Client: What chemical problem does this site on Arachis thioredoxin pose for a nanobody?

Consultant: It mixes exposed aromatic rings and prolines with acidic side chains and loop backbone, so a binder meets greasy and polar surfaces side by side. All structures and binding verdicts here are predictions, with no experiment behind them.

Client: Here is the target: MCGTAITEINETQFNDTVLKANRSVLVEFVANWCGPCRLISPTMESLTQEYEDRLTVTKVDHDANPRLIEEYKVYELPTLIHFKNGQEVPESRRESAITKVKLKDYVDALLESISIS

And the starting nanobody: QVQLQESGGGLVQAGGSLRLSCAASGTIDNIVADGWYRQAPGKEREFVAAITWDGSTKYADSVKGRFTISRDNAKNTVYLQMNSLKPEDTAVYYCAVYLEIPELNLVRIYWGQGTQVTVSS

The two are predicted to dock like this:
Amino acid sequence: MCGTAITEINETQFNDTVLKANRSVLVEFVANWCGPCRLISPTMESLTQEYEDRLTVTKVDHDANPRLIEEYKVYELPTLIHFKNGQEVPESRRESAITKVKLKDYVDALLESISIS
Amino acid sequence: QVQLQESGGGLVQAGGSLRLSCAASGTIDNIVADGWYRQAPGKEREFVAAITWDGSTKYADSVKGRFTISRDNAKNTVYLQMNSLKPEDTAVYYCAVYLEIPELNLVRIYWGQGTQVTVSS
Repeated sequence: MCGTAITEINETQFNDTVLKANRSVLVEFVANWCGPCRLISPTMESLTQEYEDRLTVTKVDHDANPRLIEEYKVYELPTLIHFKNGQEVPESRRESAITKVKLKDYVDALLESISIS
Repeated sequence: QVQLQESGGGLVQAGGSLRLSCAASGTIDNIVADGWYRQAPGKEREFVAAITWDGSTKYADSVKGRFTISRDNAKNTVYLQMNSLKPEDTAVYYCAVYLEIPELNLVRIYWGQGTQVTVSS
């Protein structure tokens, strides 16, 4: 049984890991020098472990992946985008560092909304 | 309210040098990183170099040893010194400036409009 650490992916892995995935994927856009990104890092690790059975969490480094940044119009860090069935889920974007409680509420609401629809 | 002014591009023969500048002005109290990216016709934008507030630098493999990124904090200007230029370096070069906004708990990314570098051979 492999660990649940958040996997960093790049532009060449994005299609297979995110767009072709058969489950929900939450993508975190970050940079190592980004203070707010570091603030939410422990919460993102905890989230990955808690939701392992329903959600895949990945991260994309801003500096190394300019095509993805341009394609998805990522102008702020950190940015979270939820993908399902090969598409960005409408209105799923969340920017800035937020508390663990708010992050869990966000994830729970997203998973509930795509189940009902 | 951040303005970026890129300059220093132009036409140069293979083996030559150019120095790009990107001056930031406006509401720029908390710049935490700067970068240079480039995009050749028909190709995707690619990373060239970055410098963080603590002076750490990072370069794409294709430019290591030939390009140097630096910053003048007093002028809020980032530079890209490009030596030993090759035709493959021909592209529009974009600067990026990263501003930390503490009240929003995020970093915002500002892009320059680009400056053309053409390396003839």

Numbering runs sequentially along each chain, without an antibody scheme. The best design so far is our reference. What about Y98F with V107A?

Consultant: The nanobody's Y98 touches target W33 and hydrogen-bonds to H62. Its V107 contacts target W33, C34 and P36, pairing backbones with L77. Predicted binding is weaker. F98 lacks the hydrogen-bonding hydroxyl and A107 keeps only the backbone bond; either loss could matter.

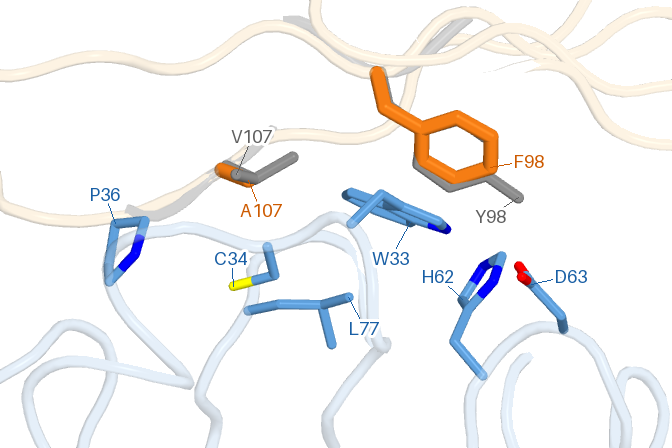
Y98F and V107A near target W33, H62 and L77, with old side chains gray, new ones orange and target residues blue. Here and below, any dashes link polar atoms that lie close in one sampled model; the text follows the consensus of the predictions, so the two can differ.

Client: And Y98F with V32L?

Consultant: V32, like Y98, rests against target W33. This candidate underperforms in silico. Both new residues still touch that ring, but the bond to target H62 is missing again, making the hydroxyl a suspect.

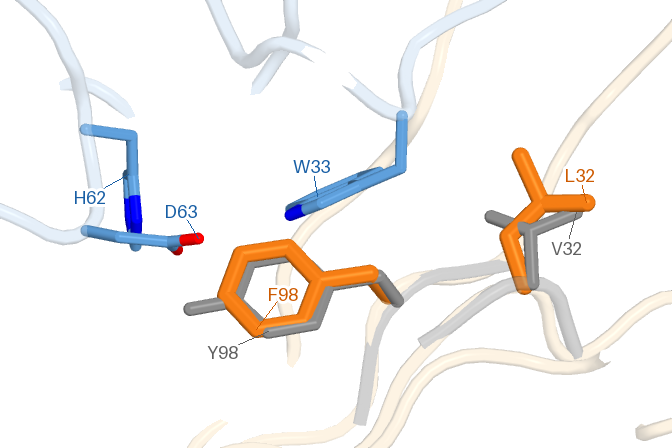
Y98F and V32L beside target W33 and H62.

Client: What does I109L do?

Consultant: I109, in CDR3, touches target H62, Y75 and L77, with a backbone bond to Y75. Computed binding is essentially unchanged, so the reference stays. Leucine retains only the Y75 interactions, suggesting the others are dispensable.

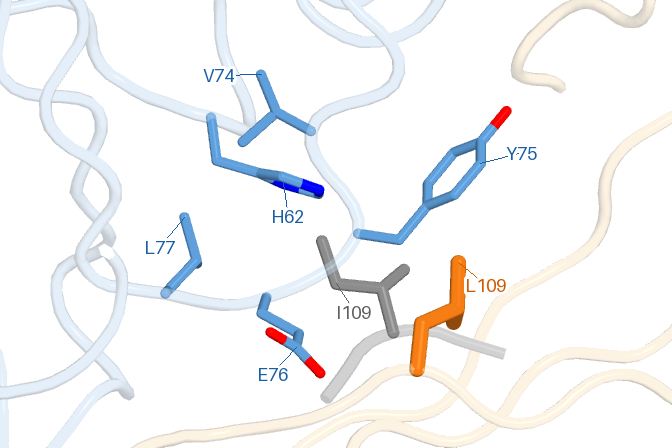
I109L near target H62, Y75 and L77.

Client: L106T together with V107A?

Consultant: L106 lies against target E76 and S96, beside V107's contacts around P36. The pair is far less likely to bind, by the model. T106 bonds to target L77's backbone but leaves E76, while A107 leaves C34 and P36. Shrinking adjacent hydrophobic residues may cost too much packing.

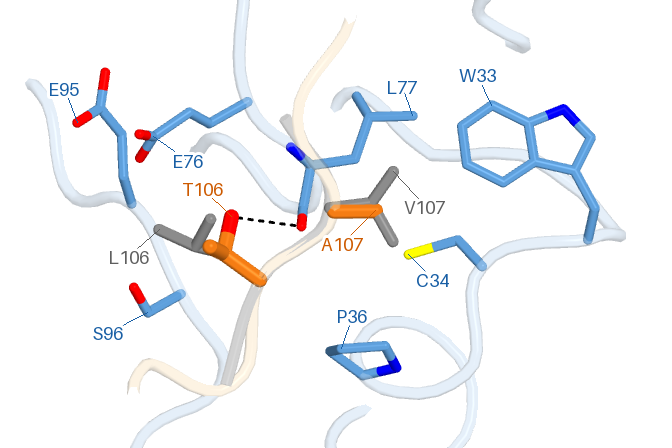
L106T and V107A among target P36, E76, L77 and S96.

Client: And V107A alone?

Consultant: Valine covers target W33, C34 and P36. Computed binding goes down, though less than with L106T included. Alanine keeps W33 and the L77 backbone bond, but the other packing goes, as does nanobody Y98's bond to target H62. Either could explain the decline.

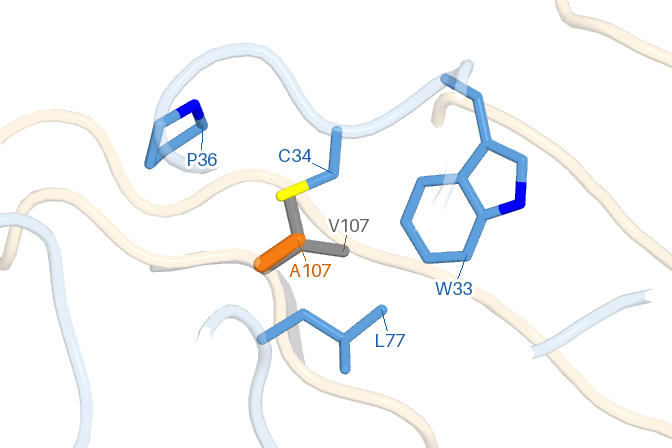
V107A facing target W33, C34 and P36.

Client: How about K58N with R108I?

Consultant: K58, in CDR2, only grazes target D61 and D63, whereas R108 forms a salt bridge with target E76. Predicted binding is much weaker. No reliable complex emerges; removing two positive charges near acids is a plausible cause.

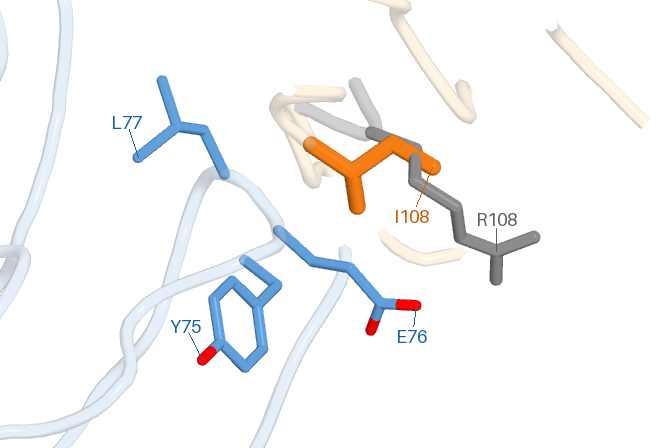
R108I, overlaid on the earlier pose, near target Y75 and E76.

Client: A33D with L106H?

Consultant: The nanobody's A33 touches the target's W33, and L106 meets target E76 and S96. This candidate underperforms badly in silico. Its placement is too uncertain for reading contacts, though aspartate might be repelled by nearby target D63.

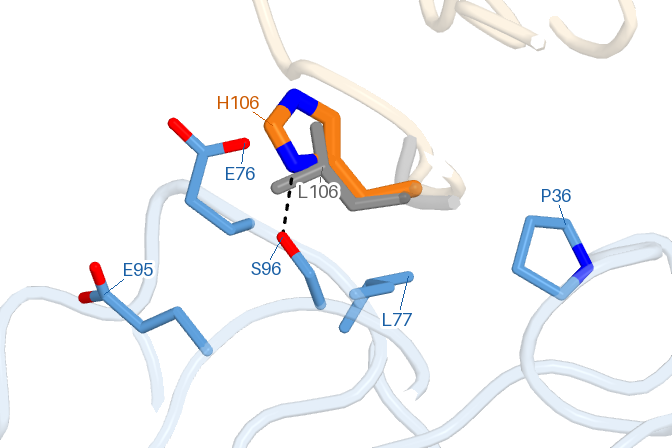
L106H near target E76 and S96.

Client: What if that alanine grows, as in A33W?

Consultant: From CDR1, its methyl group contacts only target W33. Predicted binding holds steady, and the replacement is not kept. The new ring reaches target D63 too, so there seems to be room, but bulk alone earns nothing.

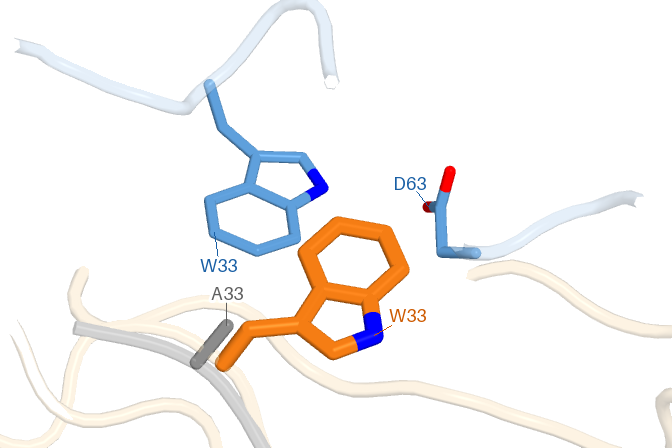
Nanobody A33W beside target W33 and D63.

Client: K58E with Y98H?

Consultant: K58 skirts target D61 and D63; Y98 engages target W33 and H62. Computed binding drops sharply. The model cannot place this nanobody convincingly. An acid facing acids could be responsible, as could losing tyrosine's reach.

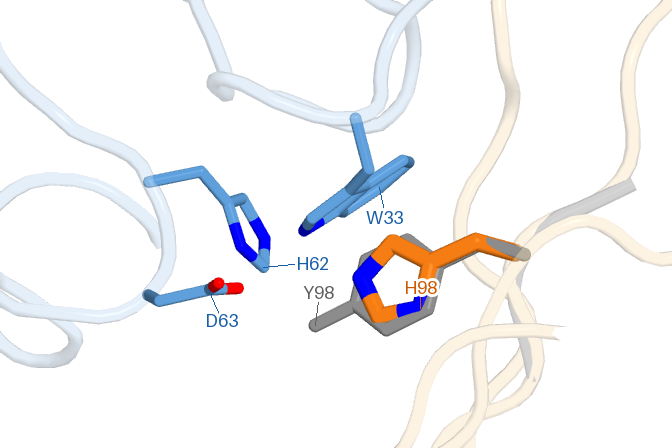
Y98H, superimposed on the earlier pose, near target W33 and H62.

Client: T52I with V107I?

Consultant: Both original residues touch target W33, with V107 also on C34 and P36. The candidate is about as likely to bind, by the model, and the reference stands. The isoleucines reproduce those contacts, so the extra hydrophobic surface apparently adds little.

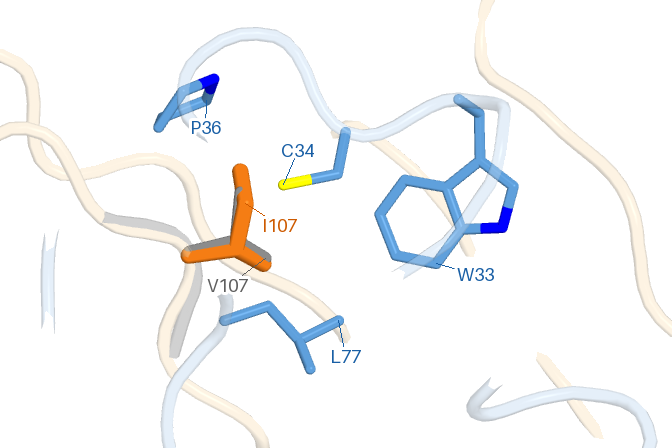
V107I against target W33, C34 and P36.

Client: L104V with R108E?

Consultant: L104 just brushes target S96, and R108 pairs with target E76. Predicted binding is far weaker. There is no trustworthy pose, but turning a salt bridge into repulsion is the likelier culprit.

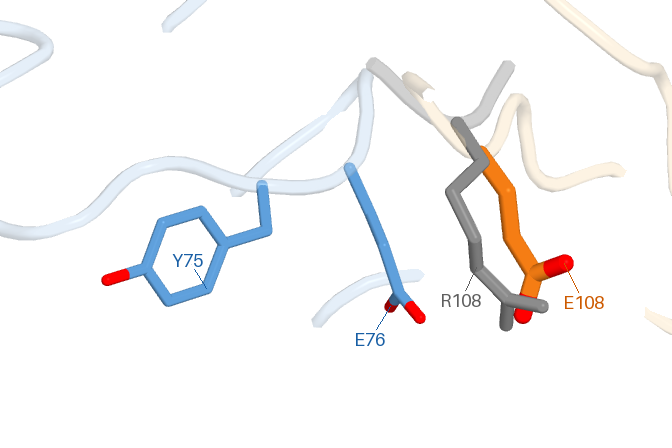
R108E beside target Y75 and E76.

Client: A33R with V107A?

Consultant: A33 and V107 both contact target W33, the valine extending to C34 and P36. This pair outperforms in silico and becomes the reference. R33 still touches the tryptophan and adds a salt bridge to target D63, while A107 keeps just its backbone bond. Since V107A alone is unfavorable, arginine probably drives the gain, supplying a charge that tryptophan and aspartate cannot.

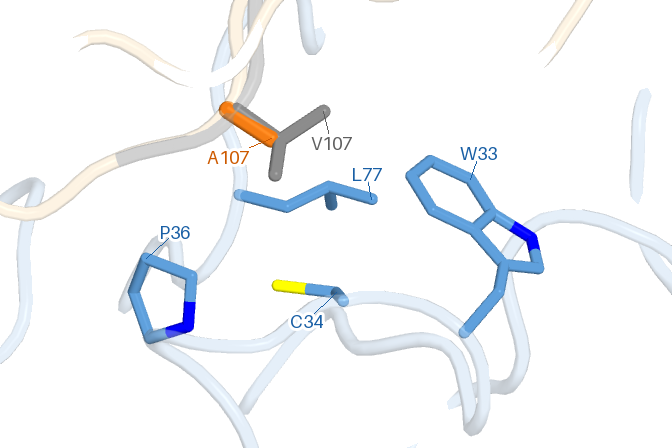
V107A near target W33, P36 and L77.

Client: From there, R33F with I109V?

Consultant: R33 holds target W33 and D63; I109 meets target H62, Y75 and L77. Computed binding falls steeply. No dependable pose remains. Losing the salt bridge may contribute, but the shorter valine could too.

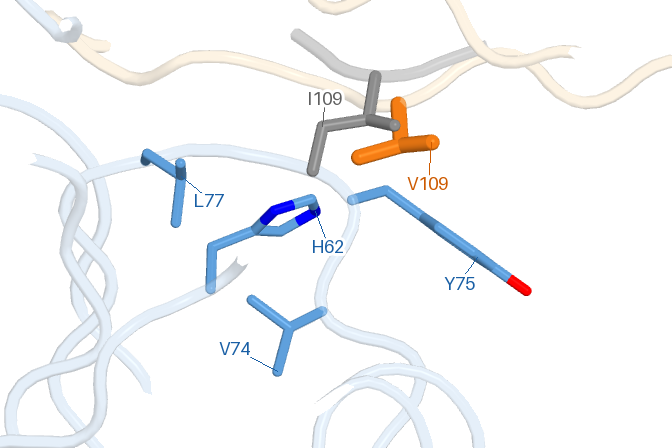
I109V, mapped onto the earlier pose, near target H62, Y75 and L77.

Client: N105R with A107D?

Consultant: N105 touches target A97 and pairs backbones with it; A107 bonds to target L77's backbone. Predicted binding is comparable, so neither is adopted. R105 adds a bond to A97's backbone and D107 contacts target W33, C34 and P36. Nanobody V32 and E100 lose contacts, perhaps offsetting those gains.

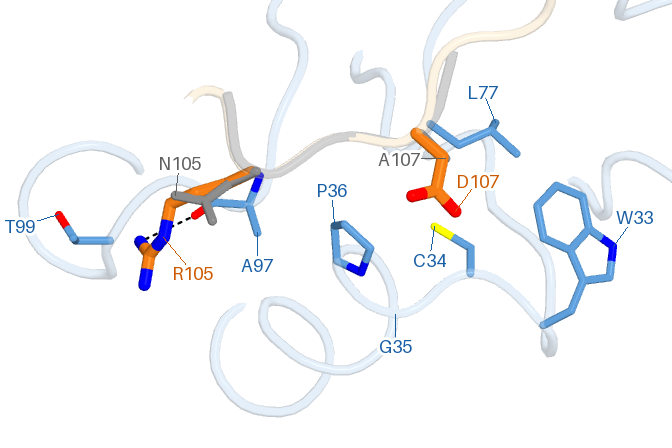
N105R and A107D near target W33, P36, L77 and A97.

Client: What about I109Q?

Consultant: Isoleucine sits against target H62, Y75 and L77. With glutamine the nanobody is more likely to bind, by the model, giving a new reference. Q109 keeps only the Y75 packing and backbone bond, while nanobody Y98 now reaches target L77 and F47 reaches target P66. Leucine makes the same direct contacts without benefit, in an earlier background, so those contacts don't explain the gain; neighbors may settle better.

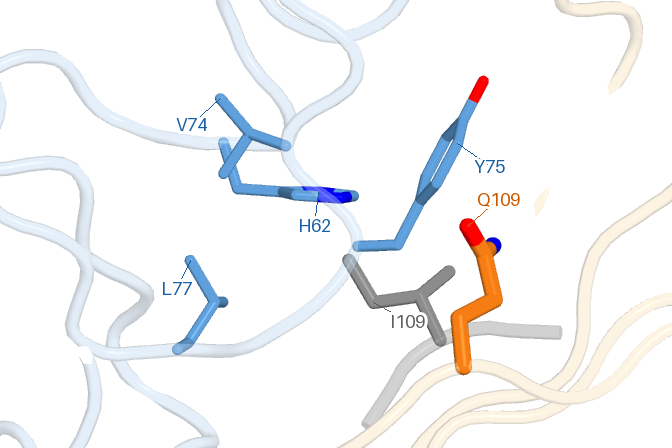
I109Q near target H62, Y75 and L77.

Client: V32L with K58N?

Consultant: V32 contacts target W33, and K58 now hardly reaches target D63 and A64. Computed binding goes up, and both replacements join the reference. L32 stays on the tryptophan, and N58 hydrogen-bonds to D63's backbone. That bond may help, though neither replacement is isolated. Their success here casts more suspicion on their earlier partners, Y98F and R108I.

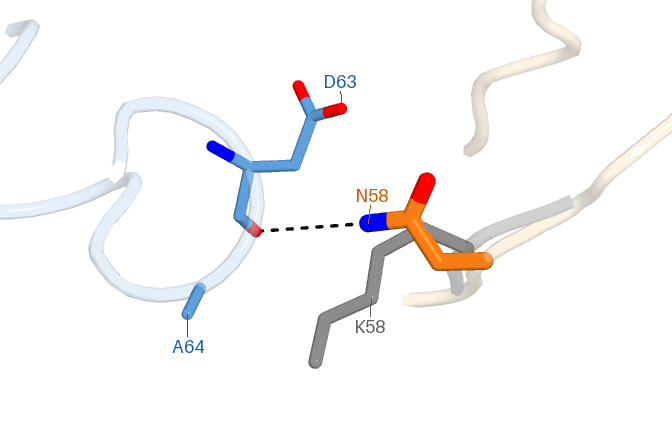
K58N beside target D63 and A64.

Client: And A107N?

Consultant: A107 offers only its backbone bond to target L77. The candidate performs similarly in silico, so alanine stays. Asparagine preserves that bond and adds contact with target W33 and C34, suggesting that filling this space matters little in this background.

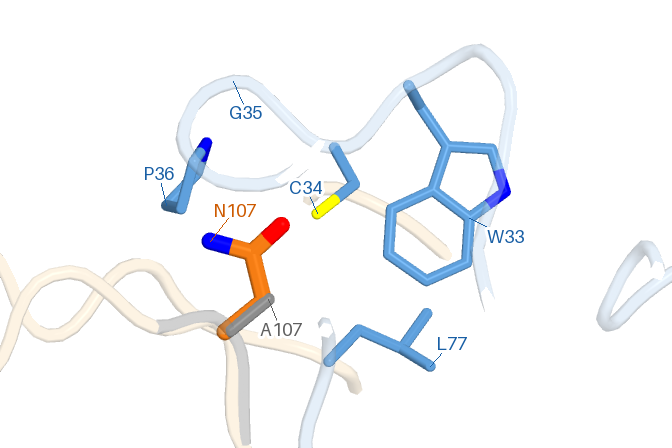
A107N near target W33, C34 and L77.

Client: Which design comes out best overall?

Consultant: The one carrying V32L, A33R, K58N, V107A and I109Q. Its predicted binding is far stronger than the start's, with a confidently modelled interface.

Its sequence: QVQLQESGGGLVQAGGSLRLSCAASGTIDNILRDGWYRQAPGKEREFVAAITWDGSTNYADSVKGRFTISRDNAKNTVYLQMNSLKPEDTAVYYCAVYLEIPELNLARQYWGQGTQVTVSS

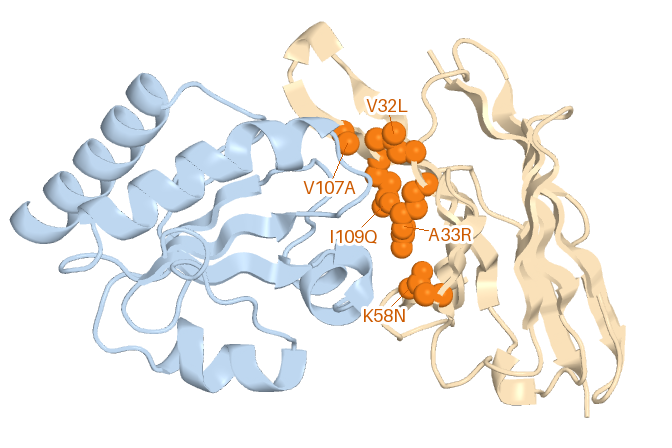
The final complex, with target pale blue, nanobody pale orange and side chains differing from the start as orange spheres.

Client: So what does this target want?

Consultant: The predictions favor surrounding target W33, here with nanobody L32, R33, T52 and Y98, while tyrosine's hydroxyl at 98 bonds to target H62. They favor arginines facing acids: nanobody R33, R45 and R108 pair with target D63, E70 and E76, respectively, although 45 is never varied. Asparagine at nanobody 58 suits target D63's backbone.

CDR3 positions 105, 107 and 109 pair backbones with target A97, L77 and Y75. Glutamine is preferred at 109, and 107 tolerates varied side chains, though alanine there carries a cost in the starting design.

On the evidence of paired replacements only, avoid acids at nanobody 33, 58 and 108, removing either the arginine at 108 or the tyrosine at 98, and polar substitutes for L106. Extra bulk alone brings no predicted advantage.